User: The binder covers a surface of UreE, a bacterial urease accessory protein, made of one helix and the strands and loops beside it. It is a 76-residue minibinder that lays two helices across this patch.

The target sequence is: MRRAVTVKRAGSWTGLAAGTVTLPFEDRHRRRIRMTDDAGVDFLLDLADAVRLADGDALVLDQGGKIVVRAAMERVADLQCGDPADALRLAWHIGNRHTPVQVLPGGVLRIAHDHVLVAMAQGLGASATERNAPFQPEGGAYAPGHGHAH

The starting binder is: HSSSMSSSERDRQNRYLLRLLAAFMRFMDDQDRAFARQVDRSGGSEDARELRRRYRETQAYFTRVMRRLADALMSR

Here is the predicted structure of the unmutated complex.
């Protein structure tokens, strides 16, 4: 079985990929786990330390080649406030709930789909657009239920 | 028909956003100092140190989020 032993960050590697693996946010923080690439072929993720995998990162195989990580489409809510100060207050409330958040252009806040959080945001004056999109919350080790990296 | 915000209105809004951001950062730093005092009161217990470490990781994350958001809003 092929083993992925190193990660090269998006933008830091070149060349052709041998394959891709498509993963939702909750599956992109691992150290060692058996995975199936997008062609249905198994491989072992076997990293020295758990890392957060981002869209475009390359998993370097021990026998050569790379498997490129793709962020899966998943259900998200895009939250937008008309008043910028309300957007900051909303982000603070999201932070108090320890919820991963992605900051998008124009001050849009993307969260994983959550009816309770959407209702809270709407109560603070945000509009919410639910859609399927890649979810790549702001960096760092924080991920609910998965621990963190320093 | 789009509308635009005046230069002086944008400047006032940006200054308000920066003050709001500074207030959030001060609040989070005060919370870290409260955790540091808890570590001292516990004689450096592992439980108190772990709580502070977890808080500092959360603080670092939301500092990044708040900075990115403020930058995105001031670029509007």
């Amino acid at each position: 079985m092929r083993r992925a032993v190193t990660v090269k960050r998006a933008g830091s590697w070149t060349g052709l990929a041998a394959g891709t693996v498509t993963l939702p946010f909750e599956d992109r923080h691992r150290r060692r786990i058996r995975m199936t690439d997008d062609a249905g072929v198994d491989f072992l993720l076997d990293l020295a330390d758990a890392v957060r995998l981002a869209d475009g990162d390359a998993l370097v195989l021990d026998q050569g080649g790379k498997i490129v990580v793709r962020a899966a489409m998943e259900r998200v809510a895009d939250l937008q406030c008309g008043d910028p100060a309300d957007a900051l207050r909303l982000a603070w409330h999201i932070g108090n709930r320890h919820t991963p958040v992605q900051v998008l252009p124009g001050g849009v806040l993307r969260i994983a789909h959550d009816h309770v959080l959407v209702a809270m945001a709407q109560g603070l004056g945000a509009s919410a657009t639910e859609r399927n999109a890649p979810f790549q919350p702001e960096g760092g080790a924080y991920a609910p239920g998965h621990g963190h990296a320093h | 028909h789009s509308s635009s915000m005046s230069s002086s209105e944008r400047d006032r809004q940006n200054r308000y956003l920066l003050r709001l951001l500074a207030a959030f950062m001060r609040f989070m730093d005060d919370q870290d100092r409260a955790f540091a005092r808890q570590v001292d009161r516990s004689g450096g217990s592992e439980d108190a140190r772990e709580l502070r470490r977890r808080y500092r990781e959360t603080q670092a994350y939301f500092t990044r989020v708040m900075r990115r958001l403020a930058d995105a809003l001031m670029s509007r």

What meets what at the outset?

Expert: The binder's first helix lies against the target helix, at Pro84, Ala85, Leu88 and Trp92. Its second helix fills the largely nonpolar space between that helix and the target's Val103 and Leu109, and also reaches the loop around Glu138. All structures and binding effects here are computed, not measured. Each variant is compared with the incumbent, the best design so far.

User: The binder's Arg76, at its very end, has no lasting contact with the target. If Arg76→Gln were made, would binding suffer?

Expert: No, it is predicted to hold steady. Gln76 just grazes the target's Gly106, so the charge here seems to matter little. The starting design remains the incumbent.

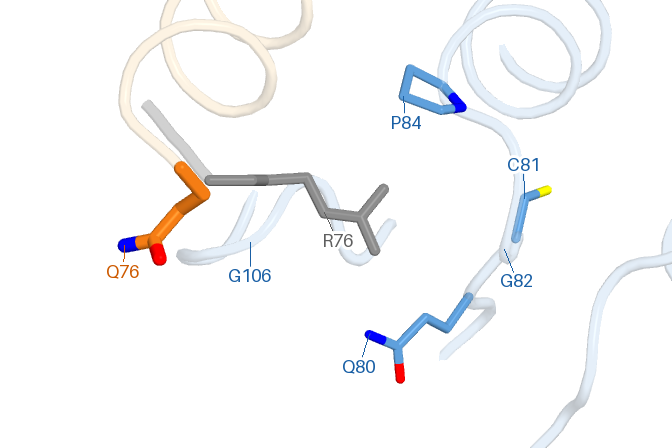
Arg76→Gln near the target's Pro84 and Gly106, with the old side chain gray, the new one orange and target residues blue. Dashes in these pictures mark polar contacts in a single prediction; the description keeps to bonds found in a majority of the models.

User: Ala70, in the binder's second helix, also lacks a steady contact. Is Ala70→Ser an improvement or a regression?

Expert: Neither; it is modelled on par and is not kept. Serine stays clear of the target too, leaving its hydroxyl no partner there.

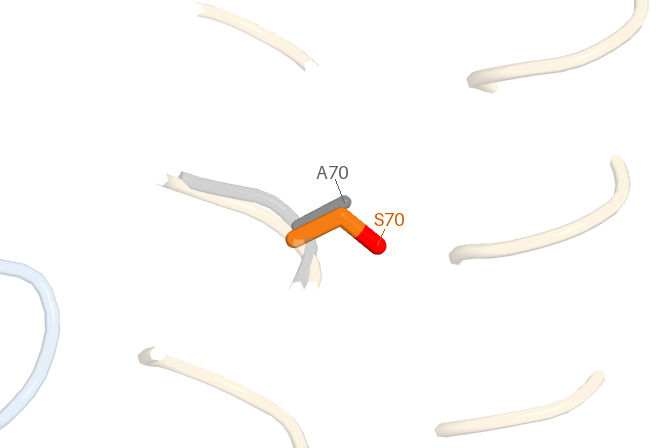
Ala70→Ser, with no target residue close enough to draw.

User: Leu20, in the binder's first helix, rests against the target's Ala85 and Leu88. What would you anticipate from Leu20→Val?

Expert: Essentially no change in predicted binding. The shorter valine gives up Ala85 but still meets Leu88, which is apparently enough. Leucine stays.

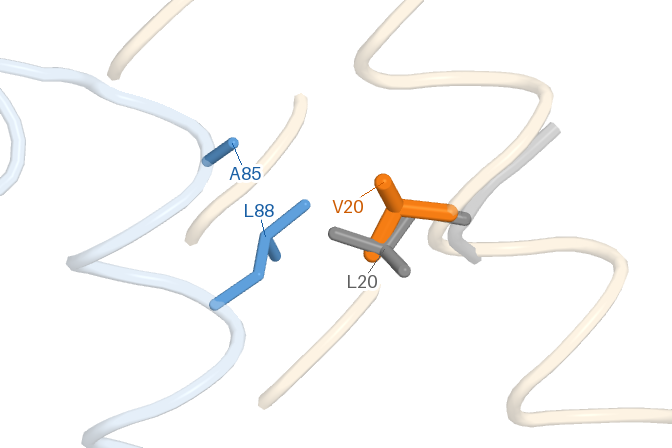
Leu20→Val beside the target's Ala85 and Leu88.

User: Arg68, in the binder's second helix, lies against the target's Val103 and Glu138 and forms a salt bridge with the latter. What happens with Arg68→Lys?

Expert: Predicted binding goes up, and this variant becomes the incumbent. Lysine keeps both contacts and the salt bridge, so these do not explain the gain. Its smaller charged tip may simply fit better beside Glu138.

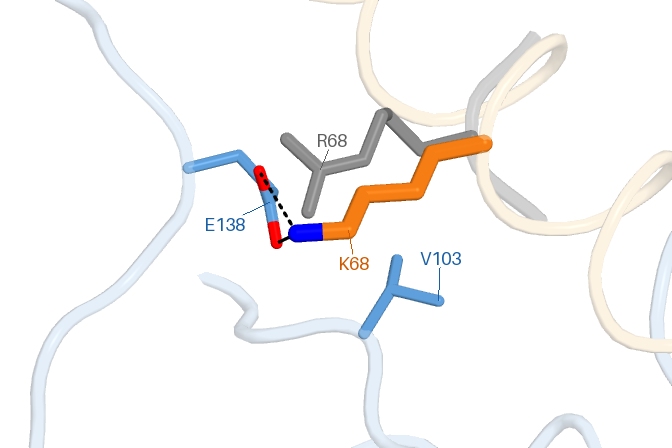
Arg68→Lys with the target's Val103 and Glu138.

User: If Lys68→Gln replaced that lysine, which touches Val103 and pairs with Glu138, would binding suffer?

Expert: Yes, it is expected to suffer, so lysine stays. Glutamine still touches both target residues, but offers Glu138 a neutral hydrogen bond in place of the salt bridge. This suggests that the positive charge itself is valuable.

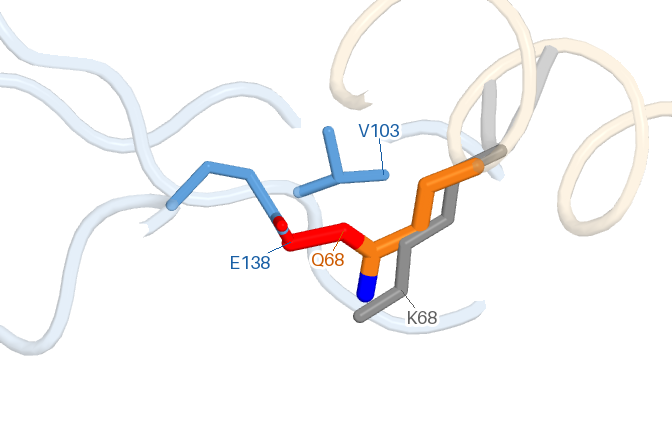
Lys68→Gln with the target's Val103 and Glu138.

User: The binder's Phe62, in the second helix, sits against the target's Trp92 and Gly95. Is Phe62→His an improvement or a regression?

Expert: A predicted improvement, and it is carried forward. Histidine retains both contacts, reaches Asn96 and hydrogen-bonds to the backbone of Trp92. A ring with polar nitrogens plausibly suits this end of the target helix, where a backbone partner is available. The gain comes even though the binder's Met28 loses touch with Trp92 and its Arg64 loses a hydrogen bond to the Gly139 backbone.

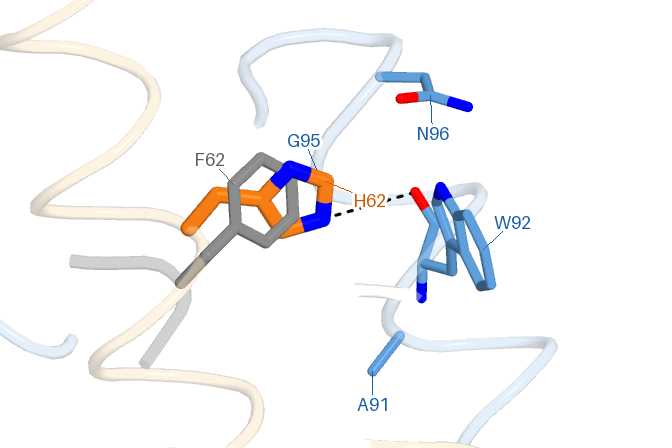
Phe62→His among the target's Ala91, Trp92, Gly95 and Asn96.

User: Next door, the binder's Tyr61 hydrogen-bonds to the backbones of the target's Val101 and Glu138 and leans on Glu138 and Gly139. What would you anticipate from Tyr61→Val?

Expert: An improvement in modelled binding, making this the new incumbent. Valine forms neither hydrogen bond and instead nestles against Gly139 and Gly140. Glycines have no side chains, so a compact residue may let the helix sit more comfortably against that loop. Hydrogen bonds alone do not guarantee the better fit.

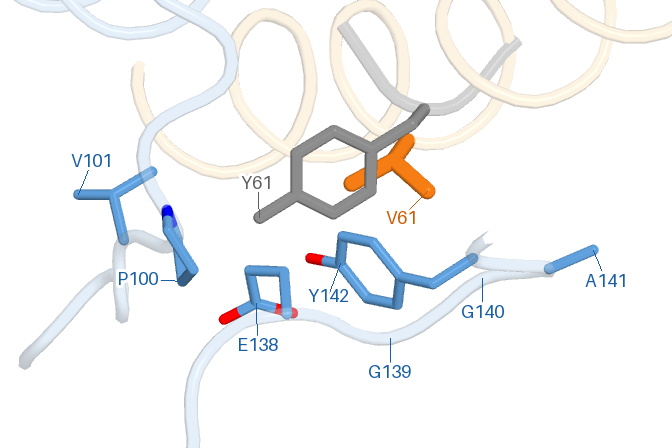
Tyr61→Val near the target's Val101 and the loop from Glu138 to Tyr142.

User: Back at the binder's Leu20, which touches Ala85 and Leu88, what happens with Leu20→Trp?

Expert: Predicted binding falls sharply, and the edit is dropped. The binder shifts on the target, and tryptophan finds no stable contact. The binder's Gln13 loses Pro84 and its Tyr16 loses Ala85 and Arg89, while its Arg76 gains a hydrogen bond to the Gly106 backbone. Since leucine and valine both fit, the large ring is probably too bulky for this spot.

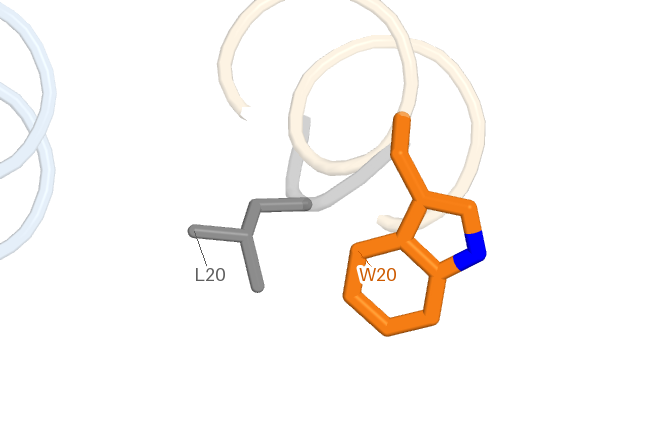
Leu20→Trp, with the old binder laid onto the new pose and no target residue close enough to draw.

User: Thr58, in the binder's second helix, only brushes the target's His98. If Thr58→Gly were made, would binding suffer?

Expert: No, it should hold steady, according to the prediction. Glycine loses that faint contact, which apparently contributes little. The incumbent stands.

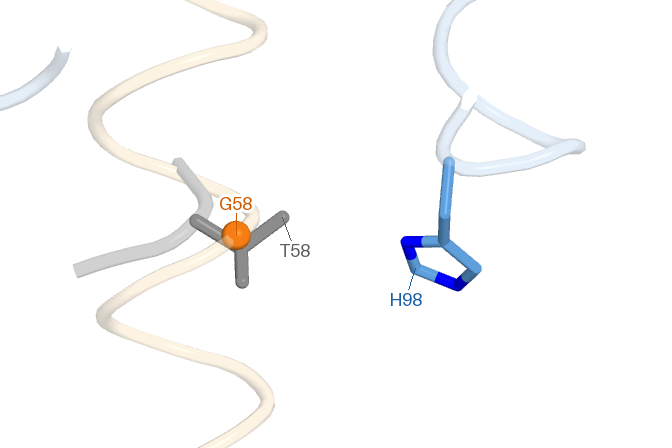
Thr58→Gly near the target's His98.

User: Its neighbor Glu57 makes glancing contact with the target's Ala141. Is Glu57→Ala an improvement or a regression?

Expert: Neither; the computed binding is similar, and glutamate stays. Alanine just skims the target's Tyr142. The position seems too peripheral for its charge to count.

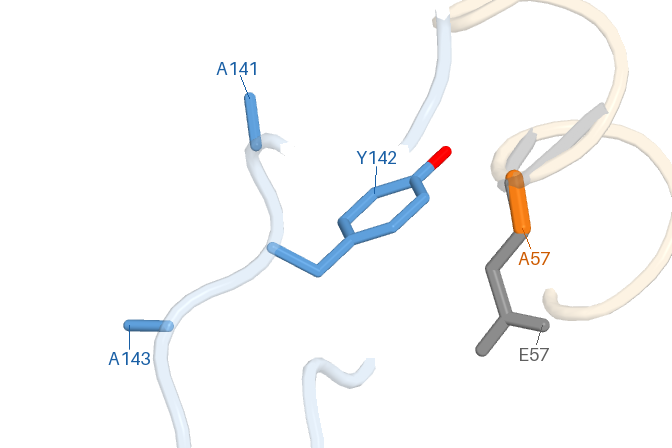
Glu57→Ala near the target's Ala141, Tyr142 and Ala143.

User: Asp11, early in the binder's first helix, has no regular partner on the target. What would you anticipate from Asp11→Glu?

Expert: Essentially no predicted change, so it is not adopted. Glutamate has the same charge, and its extra length still brings no contact.

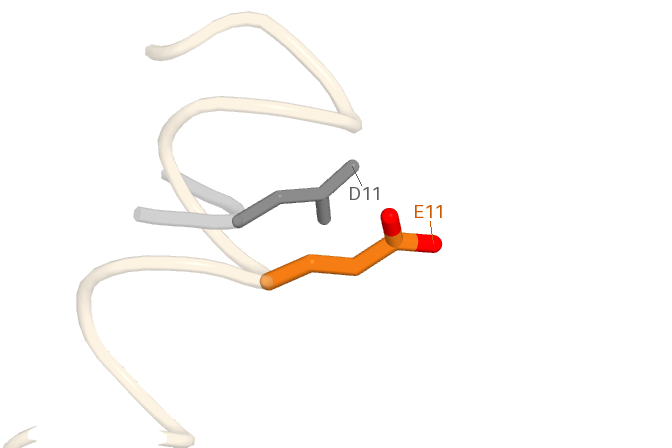
Asp11→Glu, with no target residue within drawing range.

User: Gln31, later in that helix, is also out of steady contact. What happens with Gln31→Lys?

Expert: Predicted binding stays put, as does the incumbent. This lysine engages nothing on the target, and a positive charge presumably needs a nearby partner to help.

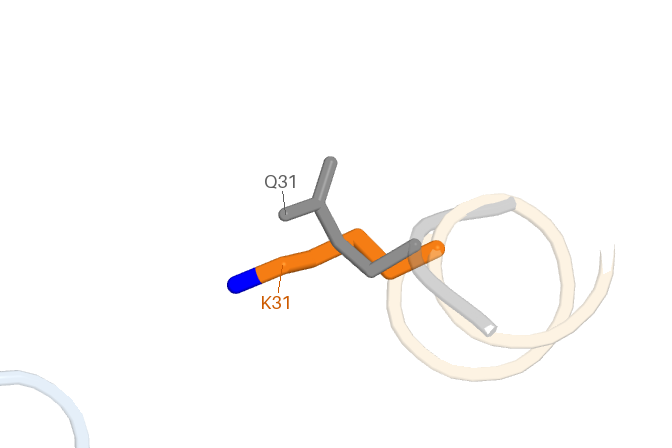
Gln31→Lys, with no target residue near enough to show.

User: The binder's Lys68 still lies along Val103 and forms its salt bridge with Glu138. If Lys68→Leu were made, would binding suffer?

Expert: Yes, severely in the prediction, and lysine is retained. The variant cannot be placed reliably on the target, so its contacts are unknown. Leucine can offer Glu138 neither a charge nor a hydrogen bond. That fits the series here: lysine and arginine fare best, polar glutamine trails lysine, and nonpolar leucine falls far behind.

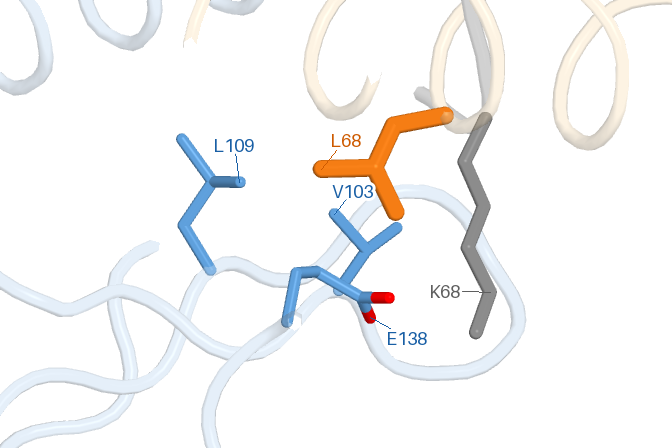
Lys68→Leu laid onto the earlier design's pose, with the target's Val103, Leu109 and Glu138.

User: Tyr16, in the binder's first helix, touches the target's Ala85 and hydrogen-bonds to Arg89. Is Tyr16→Asp an improvement or a regression?

Expert: Neither; it is predicted to perform on par, and tyrosine stays. Aspartate forms no salt bridge with Arg89 or any other lasting contact, and the binder's Leu17 loses Ala85 too. These contacts at the edge appear dispensable.

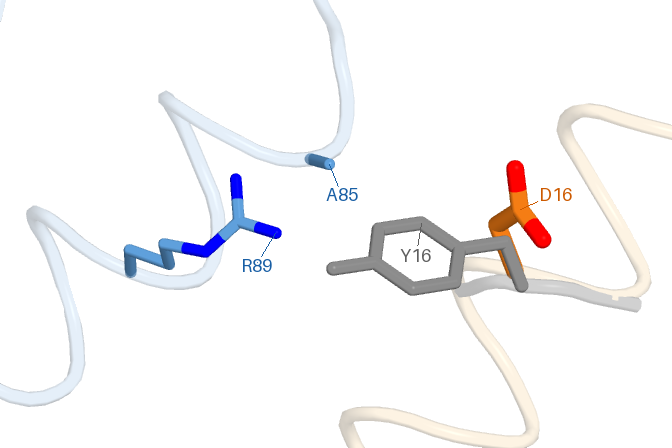
Tyr16→Asp near the target's Ala85 and Arg89.

User: In the incumbent, the binder's Ala70 lightly touches the target's Leu88. What would you anticipate from Ala70→Phe?

Expert: Essentially no change in modelled binding. The ring also only grazes Leu88. Elsewhere the binder's Leu20 and Phe24 reach Arg89 and its Met28 reaches Trp92, without a clear benefit. With serine tolerated as well, position 70 looks permissive, and alanine remains.

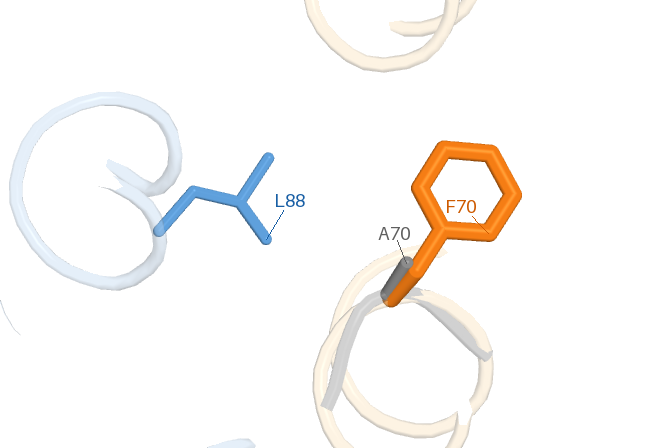
Ala70→Phe beside the target's Leu88.

User: The binder's Val61 sits against the target's Gly139 and Gly140. What happens with Val61→Thr?

Expert: Binding is expected to stay about level, so valine is kept. Threonine holds Gly139, though not Gly140. It has nearly valine's shape, suggesting that compactness matters more here than being strictly nonpolar.

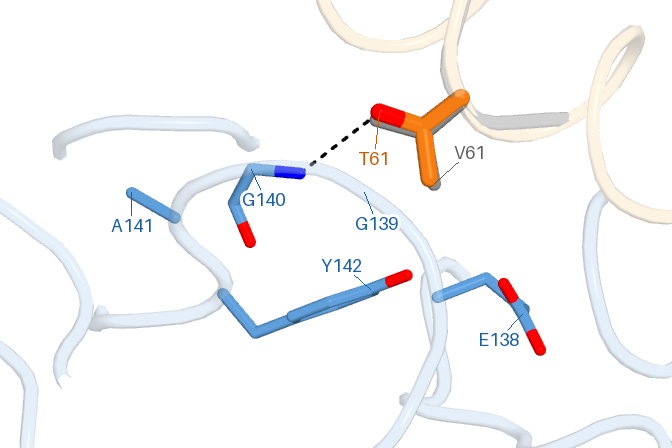
Val61→Thr along the target loop from Glu138 to Tyr142.

User: The binder's His62 touches Trp92, Gly95 and Asn96 and hydrogen-bonds to the Trp92 backbone. If His62→Phe were made, would binding suffer?

Expert: Yes, predicted binding declines, and histidine stays. Phenylalanine keeps Trp92 and Gly95 but loses Asn96 and the hydrogen bond, and a new contact between the binder's Phe24 and Leu88 does not compensate. Histidine thus leads with either tyrosine or valine at 61, supporting the idea that its polar ring helps.

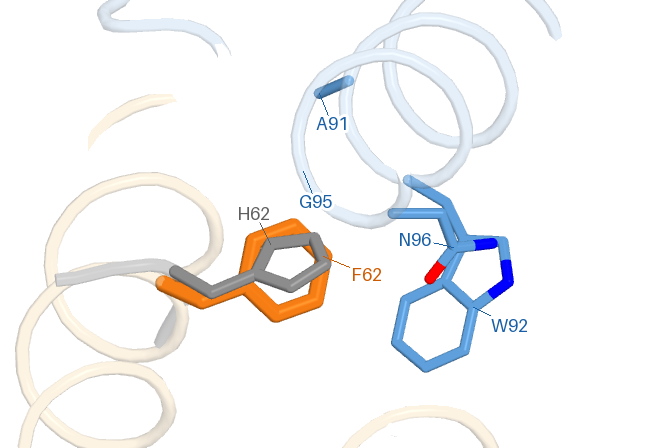
His62→Phe among the target's Ala91, Trp92, Gly95 and Asn96.

User: Leu17, in the binder's first helix, spans the target's Pro84, Ala85 and Leu88. Is Leu17→Val an improvement or a regression?

Expert: A predicted regression, so leucine is retained. Valine reaches only Leu88. Unlike position 20, this one seems to need leucine's length, probably to cover the nonpolar start of the target helix.

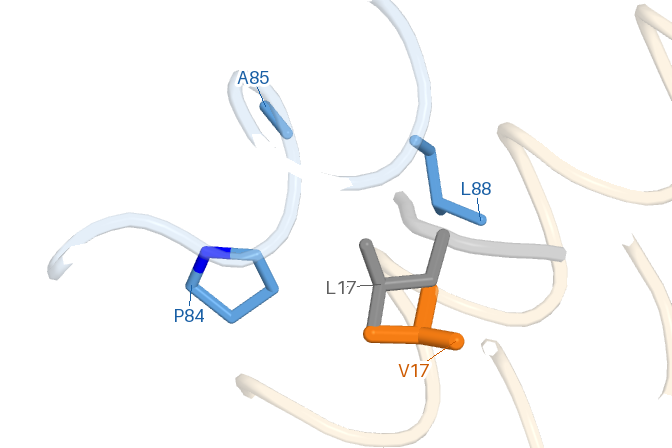
Leu17→Val with the target's Pro84, Ala85 and Leu88.

User: Leu73, late in the binder's second helix, fits against the target's Pro84, Ala87 and Gly107. What would you anticipate from Leu73→Ile?

Expert: A decline in computed binding, and the incumbent stands. Isoleucine keeps only Pro84. It is the same size as leucine but branches nearer the backbone, which likely stops it from filling the space by Ala87 and Gly107.

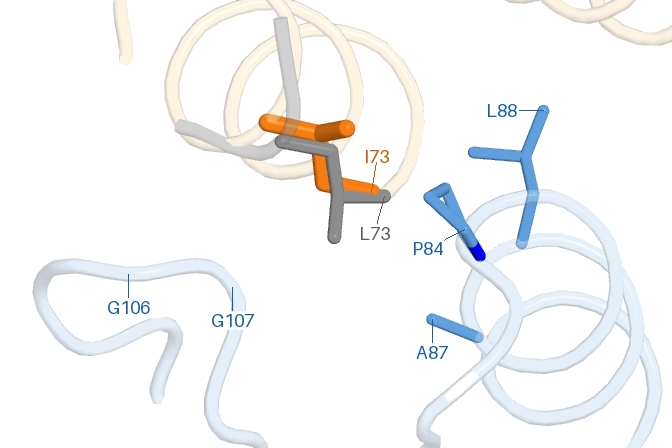
Leu73→Ile near the target's Pro84, Ala87 and Gly107.

User: Which design is best overall?

Expert: The one carrying Tyr61→Val/Phe62→His/Arg68→Lys. Its interface is modelled with confidence, and it is predicted to bind far better than the starting design.

Its sequence is: HSSSMSSSERDRQNRYLLRLLAAFMRFMDDQDRAFARQVDRSGGSEDARELRRRYRETQAVHTRVMRKLADALMSR

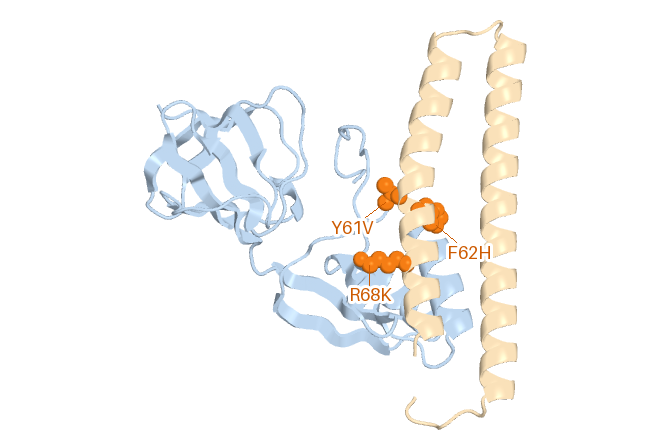
The final complex, with the target pale blue, the binder pale orange and the side chains changed by Tyr61→Val/Phe62→His/Arg68→Lys as orange spheres.

User: So what does this target want from a binder?

Expert: The predictions favor a closely fitted nonpolar core with well-placed polar partners beside it. The binder's Leu17 and Leu73 cover the area around the target's Pro84, and each does better than the similar residue tried in its place. Position 20 accepts leucine or valine against Leu88. The binder's Val65, Met66 and Leu69 line the space beside the target helix, and its Phe24 and Phe27 meet Trp92, though no edit tests these five.

Along the second helix, the predictions favor a positive charge at 68 for Glu138, preferably lysine; histidine at 62 to hydrogen-bond with the Trp92 backbone; and a compact valine or threonine at 61 against the glycine loop. Binder positions 11, 16, 31, 57, 58, 70 and 76 tolerate the edits tried but gain nothing clear from them.

The predictions argue against large aromatic rings at 61 and, more strongly, tryptophan at 20, along with phenylalanine at 62, side chains that branch early at 17 or 73, and an uncharged residue at 68, especially a nonpolar one.